Designing a minibinder against phage antitermination protein Q

This site on phage antitermination protein Q, from Enterobacterales, poses a mixed chemical problem. Its helices expose oily side chains among polar ones, and an adjoining N-terminal loop offers backbone groups for hydrogen bonding. A binder must cover the oily surface while compensating any polar groups that it takes out of water.

Target sequence: MIVKELNLTKEQHDWLNGWLELWGAWVYSGRLEKRMSNVIAQYMATLEPQSGQSRPMCNDDDGLMISQVVDSVLRIDAKAMGILLSYYAHGSSKRAIASYYHKTAKPRKMMGRLGEGWRKPSMGTCRNEIDQILGASLFMIYQPLQSAFISRKRVAKVSHVGDKWLDKALAI

Starting binder sequence, 68 residues: EEDEEEEEDFEEFKKGNNYRTVFIYKMLIKLKKVIDRNSSLLKAFIKQFKSSKNDLMIKIFKRLIKKL

Computed backbone of the complex, before any changes:
């Protein structure tokens, strides 16, 4: 059977990665916890603050919109959400995230060079899995986020026109 | 709910595909359970999977949303 991989183009990835980096800093700054209660905010409440320099972050309007999109896509998979937030909000490297999962991994059924057996996944396996889960998450977020930006722009235009029509209708 | 059929399809799908693709399929199964048929999220996913040119995933996605 042919193995098929779902990838973003480099341009799509770089666009999305840039937004998620800005969004992650915004989430980490505590602004989301002050504005919403959702799975993202609950996850952030479990993290200990890190000392360090503040990172560039998006504004509140963009942060809220991106949070809504990320929540709508990933709220159904706590592992994928946790990995995304560890990487973009907490700022952990993929290697650091994989090290944590490797340390806490339980033995599972695996096929290796020496045959089938129950064993803890290697650090190499964990690094690949973290990378692939992040890649899957980005693939799933891309179009919903791009569409949200477009829709917000269109709604703003329609709301402005609609407000003028309503004002005219009520001016009797 | 048709959870047993979806689990059987998922297990068969796992055998022929890489980790990322399998993970995306798992997420779609979970999302199908909560996604509104008329949502902007569903429309965005339709666009995403069509643009991917992955015929297998398009077929699977269409089957999953038919049950909404």
């Amino acid at each position: 059977m042919i193995v098929k991989e779902l990838n973003l183009t480099k341009e799509q990835h770089d666009w999305l990665n840039g937004w998620l980096e800005l969004w992650g800093a915004w989430v980490y700054s505590g602004r989301l916890e002050k504005r919403m209660s959702n799975v993202i905010a609950q996850y952030m409440a479990t993290l200990e603050p890190q000392s360090g320099q503040s990172r560039p972050m998006c504004n509140d309007d963009d942060g809220l919109m991106i949070s809504q999109v990320v929540d709508s896509v990933l709220r159904i998979d706590a592992k994928a959400m946790g990995i995304l937030l560890s990487y973009y909000a907490h700022g952990s490297s993929k290697r650091a995230i994989a090290s944590y999962y490797h340390k806490t991994a339980k033995p599972r059924k695996m096929m290796g060079r020496l045959g089938e057996g129950w064993r803890k996944p290697s650090m190499g396996t964990c690094r690949n899995e973290i990378d692939q889960i992040l890649g899957a998450s980005l693939f799933m977020i891309y179009q919903p986020l791009q569409s949200a930006f477009i829709s917000r722009k269109r709604v703003a235009k329609v709301s402005h026109v609609g407000d003028k029509w309503l004002d005219k209708a009520l001016a009797i | 709910e048709e959870d047993e059929e979806e689990e059987e399809d998922f297990e068969e799908f796992k055998k022929g595909n890489n980790y990322r693709t399998v993970f995306i399929y798992k997420m779609l199964i979970k999302l199908k359970k909560v996604i509104d048929r008329n949502s902007s999220l569903l429309k965005a996913f339709i666009k995403q999977f069509k643009s991917s040119k992955n015929d297998l995933m398009i077929k699977i996605f269409k089957r999953l949303i038919k049950k909404l």

The binder meets the target mainly through its second and third helices. Each candidate adds mutations to the best design so far and is compared with it. All structures and effects here come from computation, not from experiment.

Does Arg20Lys give the target a stronger partner than the starting design? Yes, a stronger partner is predicted. In the binder's second helix, arginine hydrogen-bonds to target Asn7 and Gln132 and lies against Gly135 and Ala136. Lysine keeps these partners and adds a hydrogen bond to the backbone of target Leu6. Its compact charged tip may fit better beside the loop. The mutation is kept.

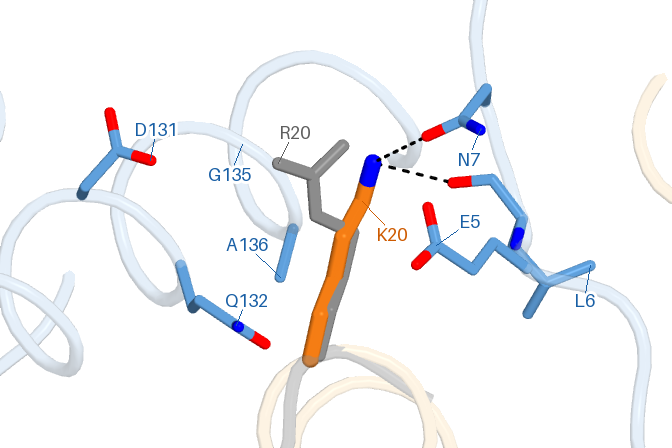
Arg20Lys near target Leu6, Asn7 and Gln132, with the old side chain gray, the new one orange and target residues blue. Dashes in these pictures mark polar contacts in a single prediction; the text counts only contacts that most of the models share.

Would Ile24Val + Ser51Gln disrupt binding? No, it is predicted to enhance binding. In the second helix, the smaller valine still meets target Leu6 and Ala136 but gives up Phe139 and Met140, while binder Thr21 gains contact with Leu6. In the third helix, Gln51 grazes target Gln12, Tyr142 and Gln143, where serine has no steady contact. Neither mutation can be credited separately, and both are carried forward.

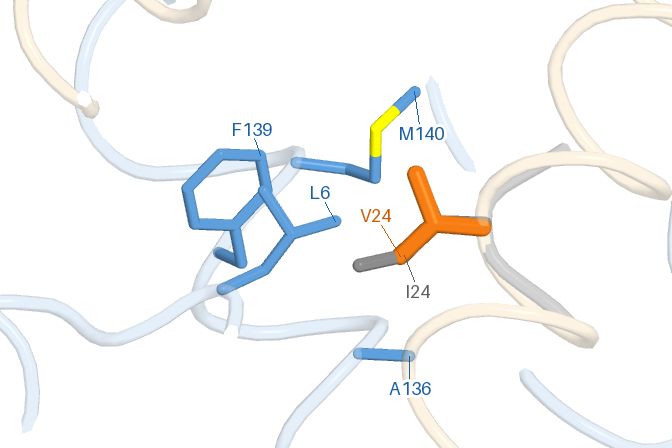
Ile24Val beside target Leu6, Ala136, Phe139 and Met140.

Would ordering Asn18Ser + Leu28Ala give me a better binder? No, a worse binder is expected. Serine preserves the hydrogen bond from the binder's loop to target Glu5. In the second helix, however, alanine hardly reaches target Met140, which leucine covers. That lost hydrophobic contact plausibly outweighs new contacts with the target's N-terminus.

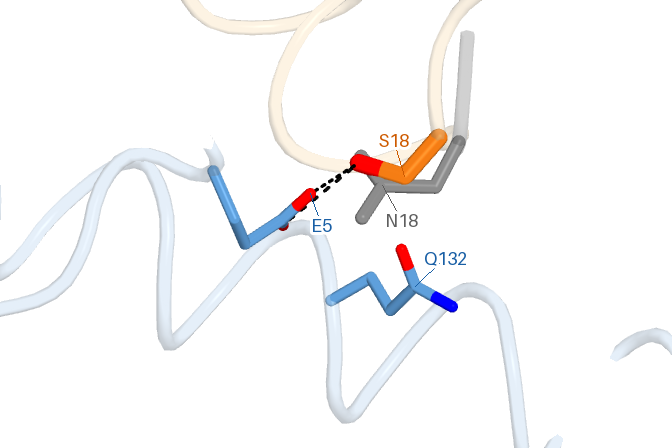
Asn18Ser with target Glu5 and Gln132.

Does Gly16Lys + Phe49Ala + Ser52Ala give the target a stronger partner? No, a far weaker one is predicted. Lys16 in the binder's loop gains contact with target Met1 and Ile2. In the third helix, Phe49 covers target Phe139 and Met140 and Ser52 touches Phe139, whereas neither alanine holds a steady contact. Uncovering this oily patch is the likely cost.

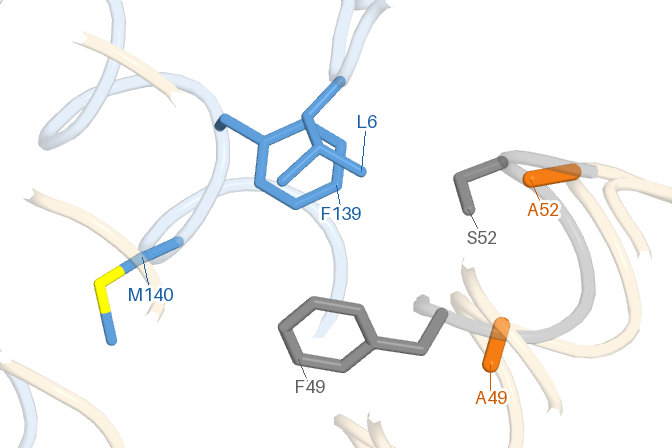
Phe49Ala and Ser52Ala with target Leu6, Phe139 and Met140.

Would Thr21Ser + Ala44Asp + Phe49Ala disrupt binding? Yes, modelled binding is severely disrupted. Ser21 stays against target Leu6 and adds a hydrogen bond to the backbone of Lys4, and Asp44 adds one to target Ser147. Position 49 again loses target Phe139 and Met140, which suggests that new polar contacts cannot replace the aromatic ring.

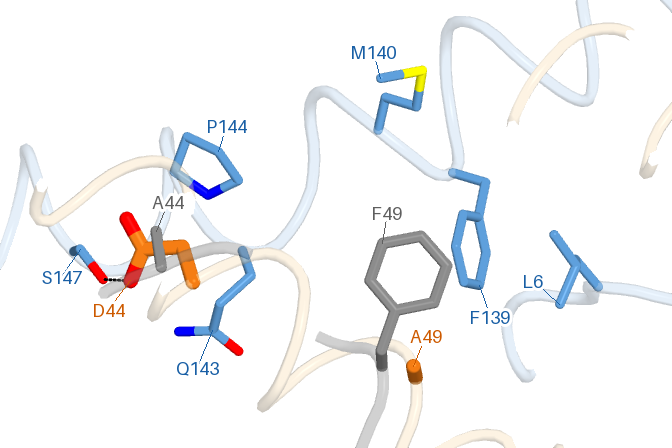
Ala44Asp and Phe49Ala with target Phe139, Met140, Gln143 and Ser147.

Would ordering Ala44Ser give me a better binder? No, the prediction is a worse one. Like alanine, this third-helix serine rests on target Gln143 and Pro144, and it adds a hydrogen bond to Ser147. But packing is lost elsewhere, including that of binder Phe45 on target Val73. A hydroxyl must shed water to form such a bond, so the gain may be too small to compensate.

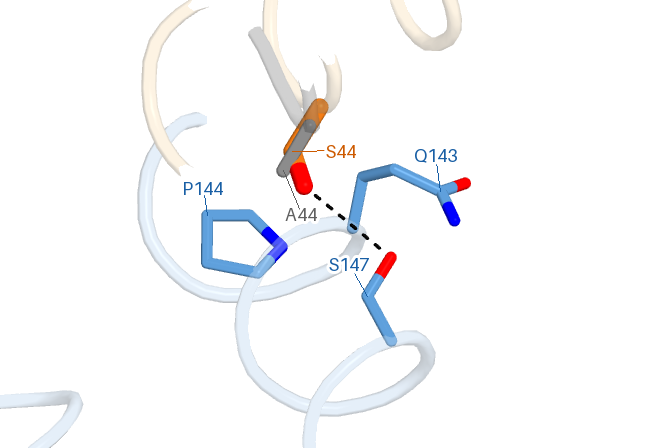
Ala44Ser facing target Gln143, Pro144 and Ser147.

Does Ser52Ala give the target a stronger partner? No, it is computed to be far weaker. Both side chains touch target Phe139, so the local contacts do not explain the loss. Packing also shifts along the second helix, where binder Leu28 leaves target Met140, so the effect may be indirect.

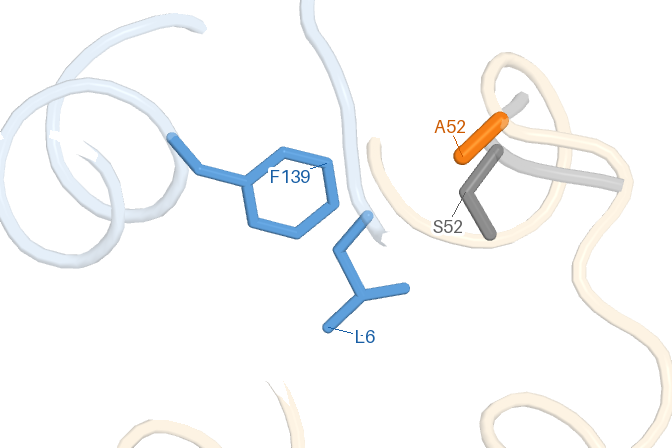
Ser52Ala beside target Leu6 and Phe139.

Would Gly16Lys + Leu41Ile + Phe45Val disrupt binding? Yes, predicted binding falls sharply. In the third helix, Phe45 spans target Val73, Met140 and Pro144, while valine reaches only Met140. Ile41 keeps target Ser72 but also loses Pro144. These beta-branched residues probably fill the surface between the target's helices poorly, and the contact of Lys16 with target Met1 does not rescue the candidate.

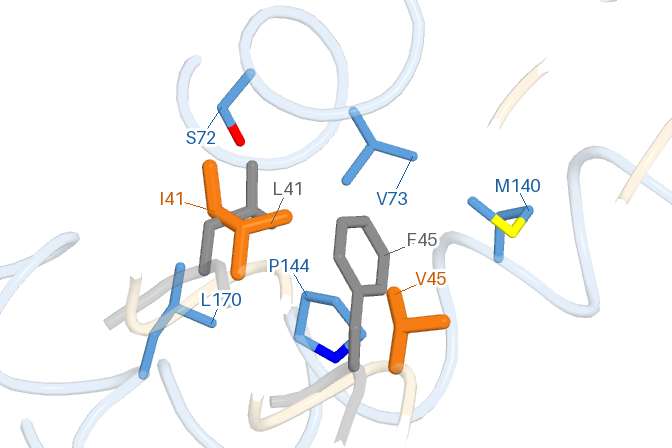
Leu41Ile and Phe45Val with target Ser72, Val73, Met140 and Pro144.

Would ordering Ala44Asp alone give me a better binder? No, a worse binder is predicted. Aspartate keeps alanine's contacts and hydrogen-bonds to target Ser147, but binder Leu41 and Phe45 lose target Ser72 and Val73, respectively. As with serine, the new bond appears not to repay the altered packing in this version of the binder.

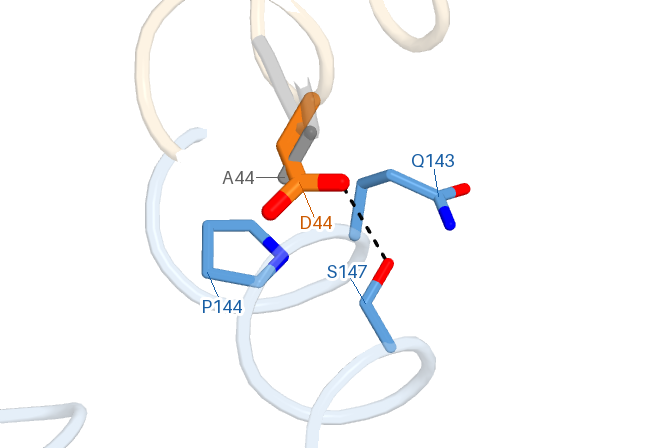
Ala44Asp facing target Gln143, Pro144 and Ser147.

Does Phe45Thr + Phe49Tyr give the target a stronger partner? No, a far weaker one is expected. The two phenylalanines together cover target Val73, Phe139, Met140 and Pro144. The candidate cannot be placed reliably on the target, so its contacts are unknown. Removing a ring and bringing hydroxyls to an oily surface is a plausible cause.

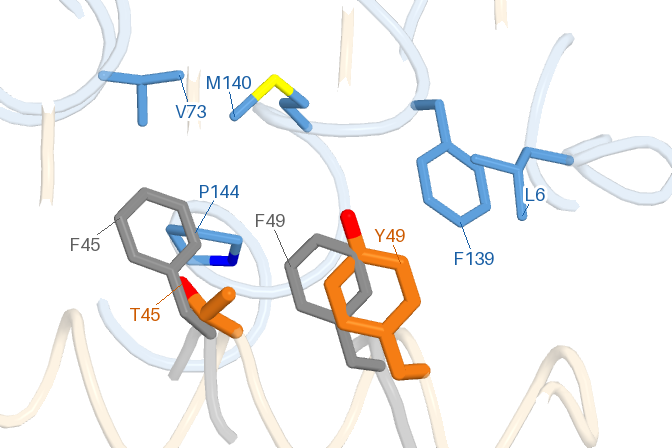
Phe45Thr and Phe49Tyr with target Val73, Phe139, Met140 and Pro144.

Would Asn18Ser + Phe23Ile + Ala44Asp disrupt binding? No, it enhances predicted binding. In the second helix, Ile23 keeps target Ile133 and Ala136 while giving up the ring's contacts with Asp77 and Ala80. Ser18 retains the bond to target Glu5, Asp44 bonds to target Ser147, and binder Phe13 and Asn17 engage the target's N-terminus. Ala44Asp is unfavorable alone, so context matters. The smaller residue at 23 may let the binder settle differently, though no candidate isolates it. All three mutations are carried forward.

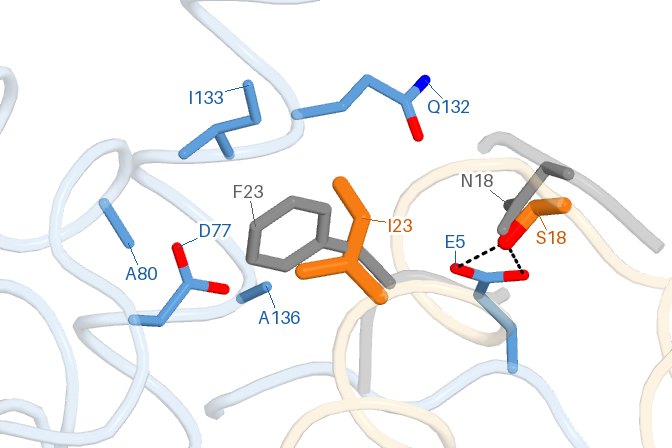
Phe23Ile and Asn18Ser with target Glu5, Asp77, Ile133 and Ala136.

Would ordering Lys30Arg + Leu41Ile + Ser52Ala give me a better binder? No, an equivalent one is predicted, and it is not kept. In the second helix, Arg30 stays on target Ile76, adding a bond to its backbone and a salt bridge to Asp77. Ile41 trades target Ser72 and Pro144 for Val73, so gains and losses may cancel. Position 52 now bonds to target Lys4 through its own backbone, which may explain why alanine is tolerated here.

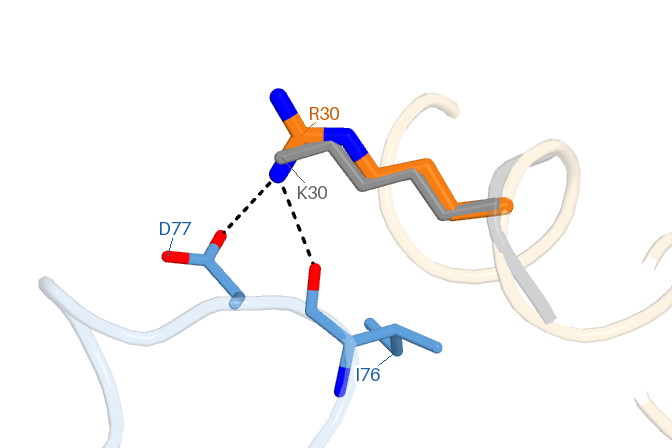
Lys30Arg beside target Ile76 and Asp77.

Does Asp44Thr + Asn54Met give the target a stronger partner? No, the modelled partner is far weaker. Threonine keeps the packing at 44 but loses the bond to target Ser147. In the loop after the third helix, methionine exchanges asparagine's bond to the backbone of target Lys4 for contact with Leu6 and Phe139. The added oily contact apparently cannot replace these polar links.

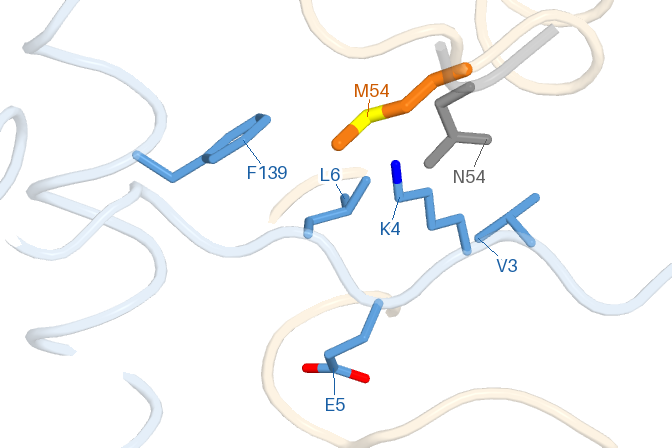
Asn54Met near target Lys4, Leu6 and Phe139.

Would Phe13Trp + Lys20Phe + Met27Arg disrupt binding? Yes, severe disruption is predicted, and no trustworthy bound arrangement emerges. Before mutation, first-helix Phe13 touches target Val3, Lys20 bonds to target Glu5, Leu6 and Asn7, and second-helix Met27 lies among target Leu74, Ile76, Asp77 and Met140. Phenylalanine cannot make lysine's side-chain bonds, and arginine brings charge to a largely oily spot. Either could be responsible, as could the bulkier tryptophan.

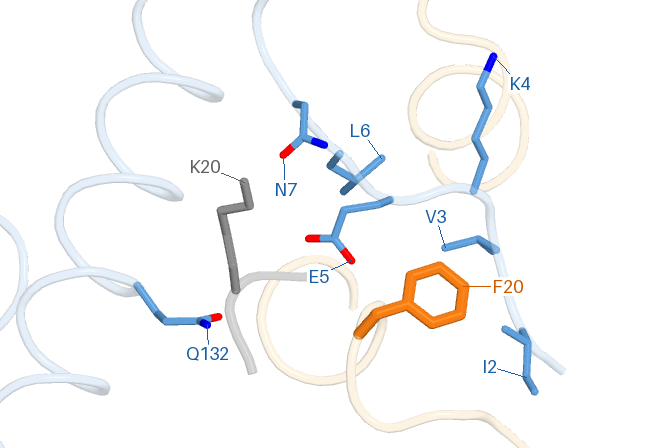
Lys20Phe laid onto the earlier design's pose, near target Glu5, Leu6, Asn7 and Gln132.

Would ordering Lys30Arg + Gln48Ser + Lys53Gly give me a better binder? No, it is computed to be equivalent, and the best design so far stands. Arg30 again gains its salt bridge to target Asp77. In the third helix, Ser48 still touches target Phe139 but loses glutamine's bond to that backbone and its contacts with Tyr142 and Gln143. These effects may balance, while loop position 53 only brushes target Lys4 either way.

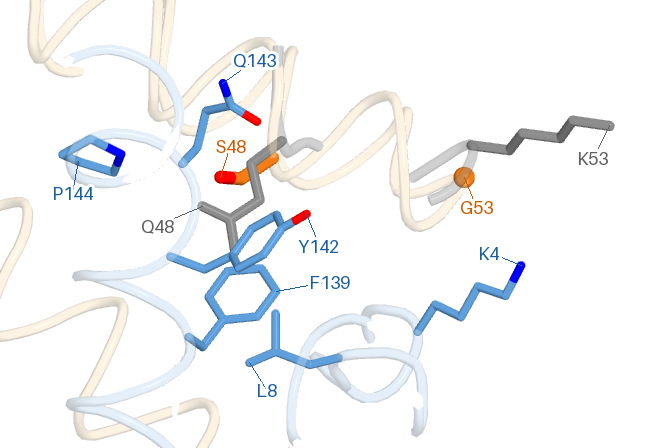
Gln48Ser and Lys53Gly with target Lys4, Phe139, Tyr142 and Gln143.

Does Thr21Ser + Phe49Ala give the target a stronger partner? No, a far weaker one is predicted. Ser21 loses threonine's bond to target Glu5, Ala49 loses the ring's contacts with target Leu6 and Phe139, and binder Phe13 and Asn17 release the target's N-terminus. The recurring heavy loss with Phe49Ala points to the ring, although it is never removed alone.

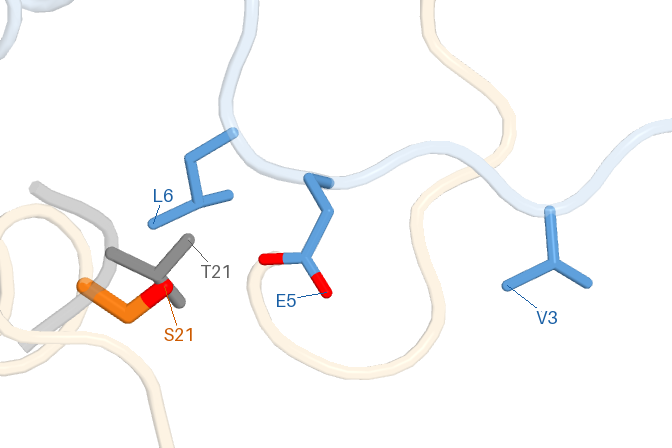
Thr21Ser beside target Val3, Glu5 and Leu6.

Would Tyr19Val disrupt binding? Yes, computed binding is greatly weakened. Early in the second helix, tyrosine lies across target Glu129, Gln132 and Ile133, whereas valine reaches only Gln132. Neighboring binder Lys20 and Thr21 lose contacts too. The broad ring probably both covers this surface and steadies its end of the helix.

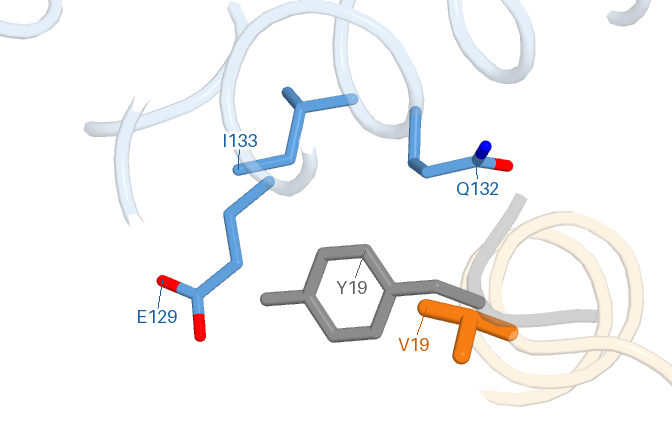
Tyr19Val against target Glu129, Gln132 and Ile133.

Would ordering Phe45Val + Gln48Ser give me a better binder? No, a worse one is expected. Phenylalanine sits on target Met140 and Pro144, while valine only skims Met140. Ser48 again gives up target Tyr142, Gln143 and the bond to the Phe139 backbone. Shortening both side chains likely loosens the third helix's hold.

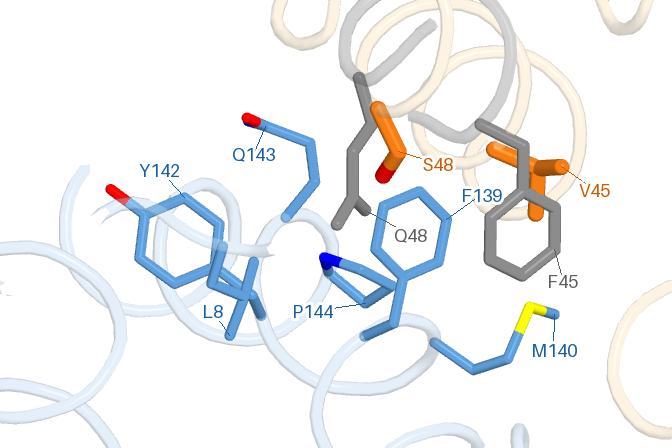
Phe45Val and Gln48Ser with target Phe139, Met140, Gln143 and Pro144.

Does Asn17Gly + Thr21Asp + Gln48Ser give the target a stronger partner? No, a weaker one is predicted. Glycine loses the loop's bonds to the backbone of target Met1 and Val3, and Ser48 sheds the same contacts as before. Asp21 bonds to the backbone of target Leu6 instead of to Glu5, and binder Lys20 loses its salt bridge to Glu5. Repulsion between the neighboring acids may contribute.

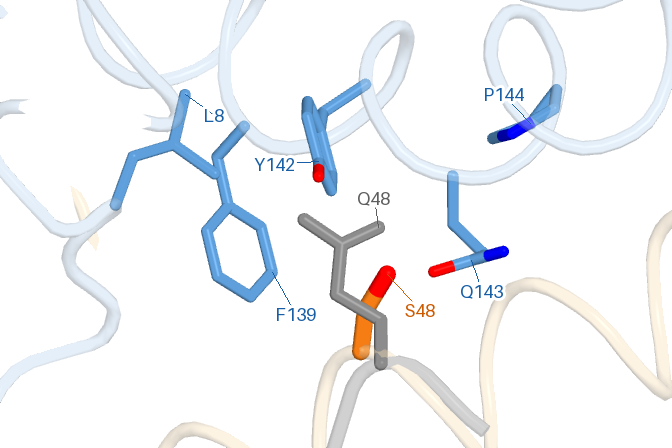
Gln48Ser near target Phe139, Tyr142 and Gln143.

The best design overall carries Asn18Ser + Arg20Lys + Phe23Ile + Ile24Val + Ala44Asp + Ser51Gln. It is predicted to bind far better than the starting design, with a confidently modelled interface.

Final binder sequence: EEDEEEEEDFEEFKKGNSYKTVIVYKMLIKLKKVIDRNSSLLKDFIKQFKQSKNDLMIKIFKRLIKKL

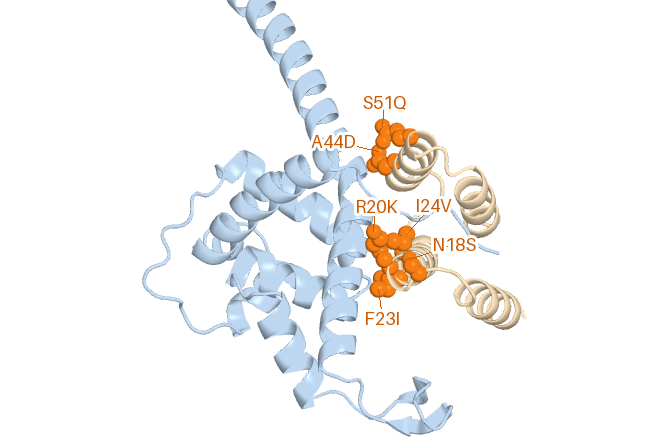
The whole final complex, with the target pale blue, the binder pale orange and side chains that differ from the start as orange spheres.

The predictions favor a hydrophobic center with broad aromatic side chains: binder Tyr19 across target Glu129, Gln132 and Ile133, Phe45 on target Met140 and Pro144, and Phe49 on target Leu6 and Phe139. Binder Met27 and Leu28 add cover around target Met140, while smaller branched residues serve at 23 and 24. Among these positions, only 19 is tested alone.

Around that center, they favor polar links to the target's N-terminal loop, most clearly from binder Lys20, with support from Asn17, Ser18, Thr21 and Asn54. Serine is the safer choice at 52 and glutamine at 48, and aspartate at 44 is favored only alongside Ser18 and Ile23. The predictions argue against shrinking the rings at 19, 45 and 49, bringing charge into the oily center, or assuming that an extra hydrogen bond will pay for lost packing.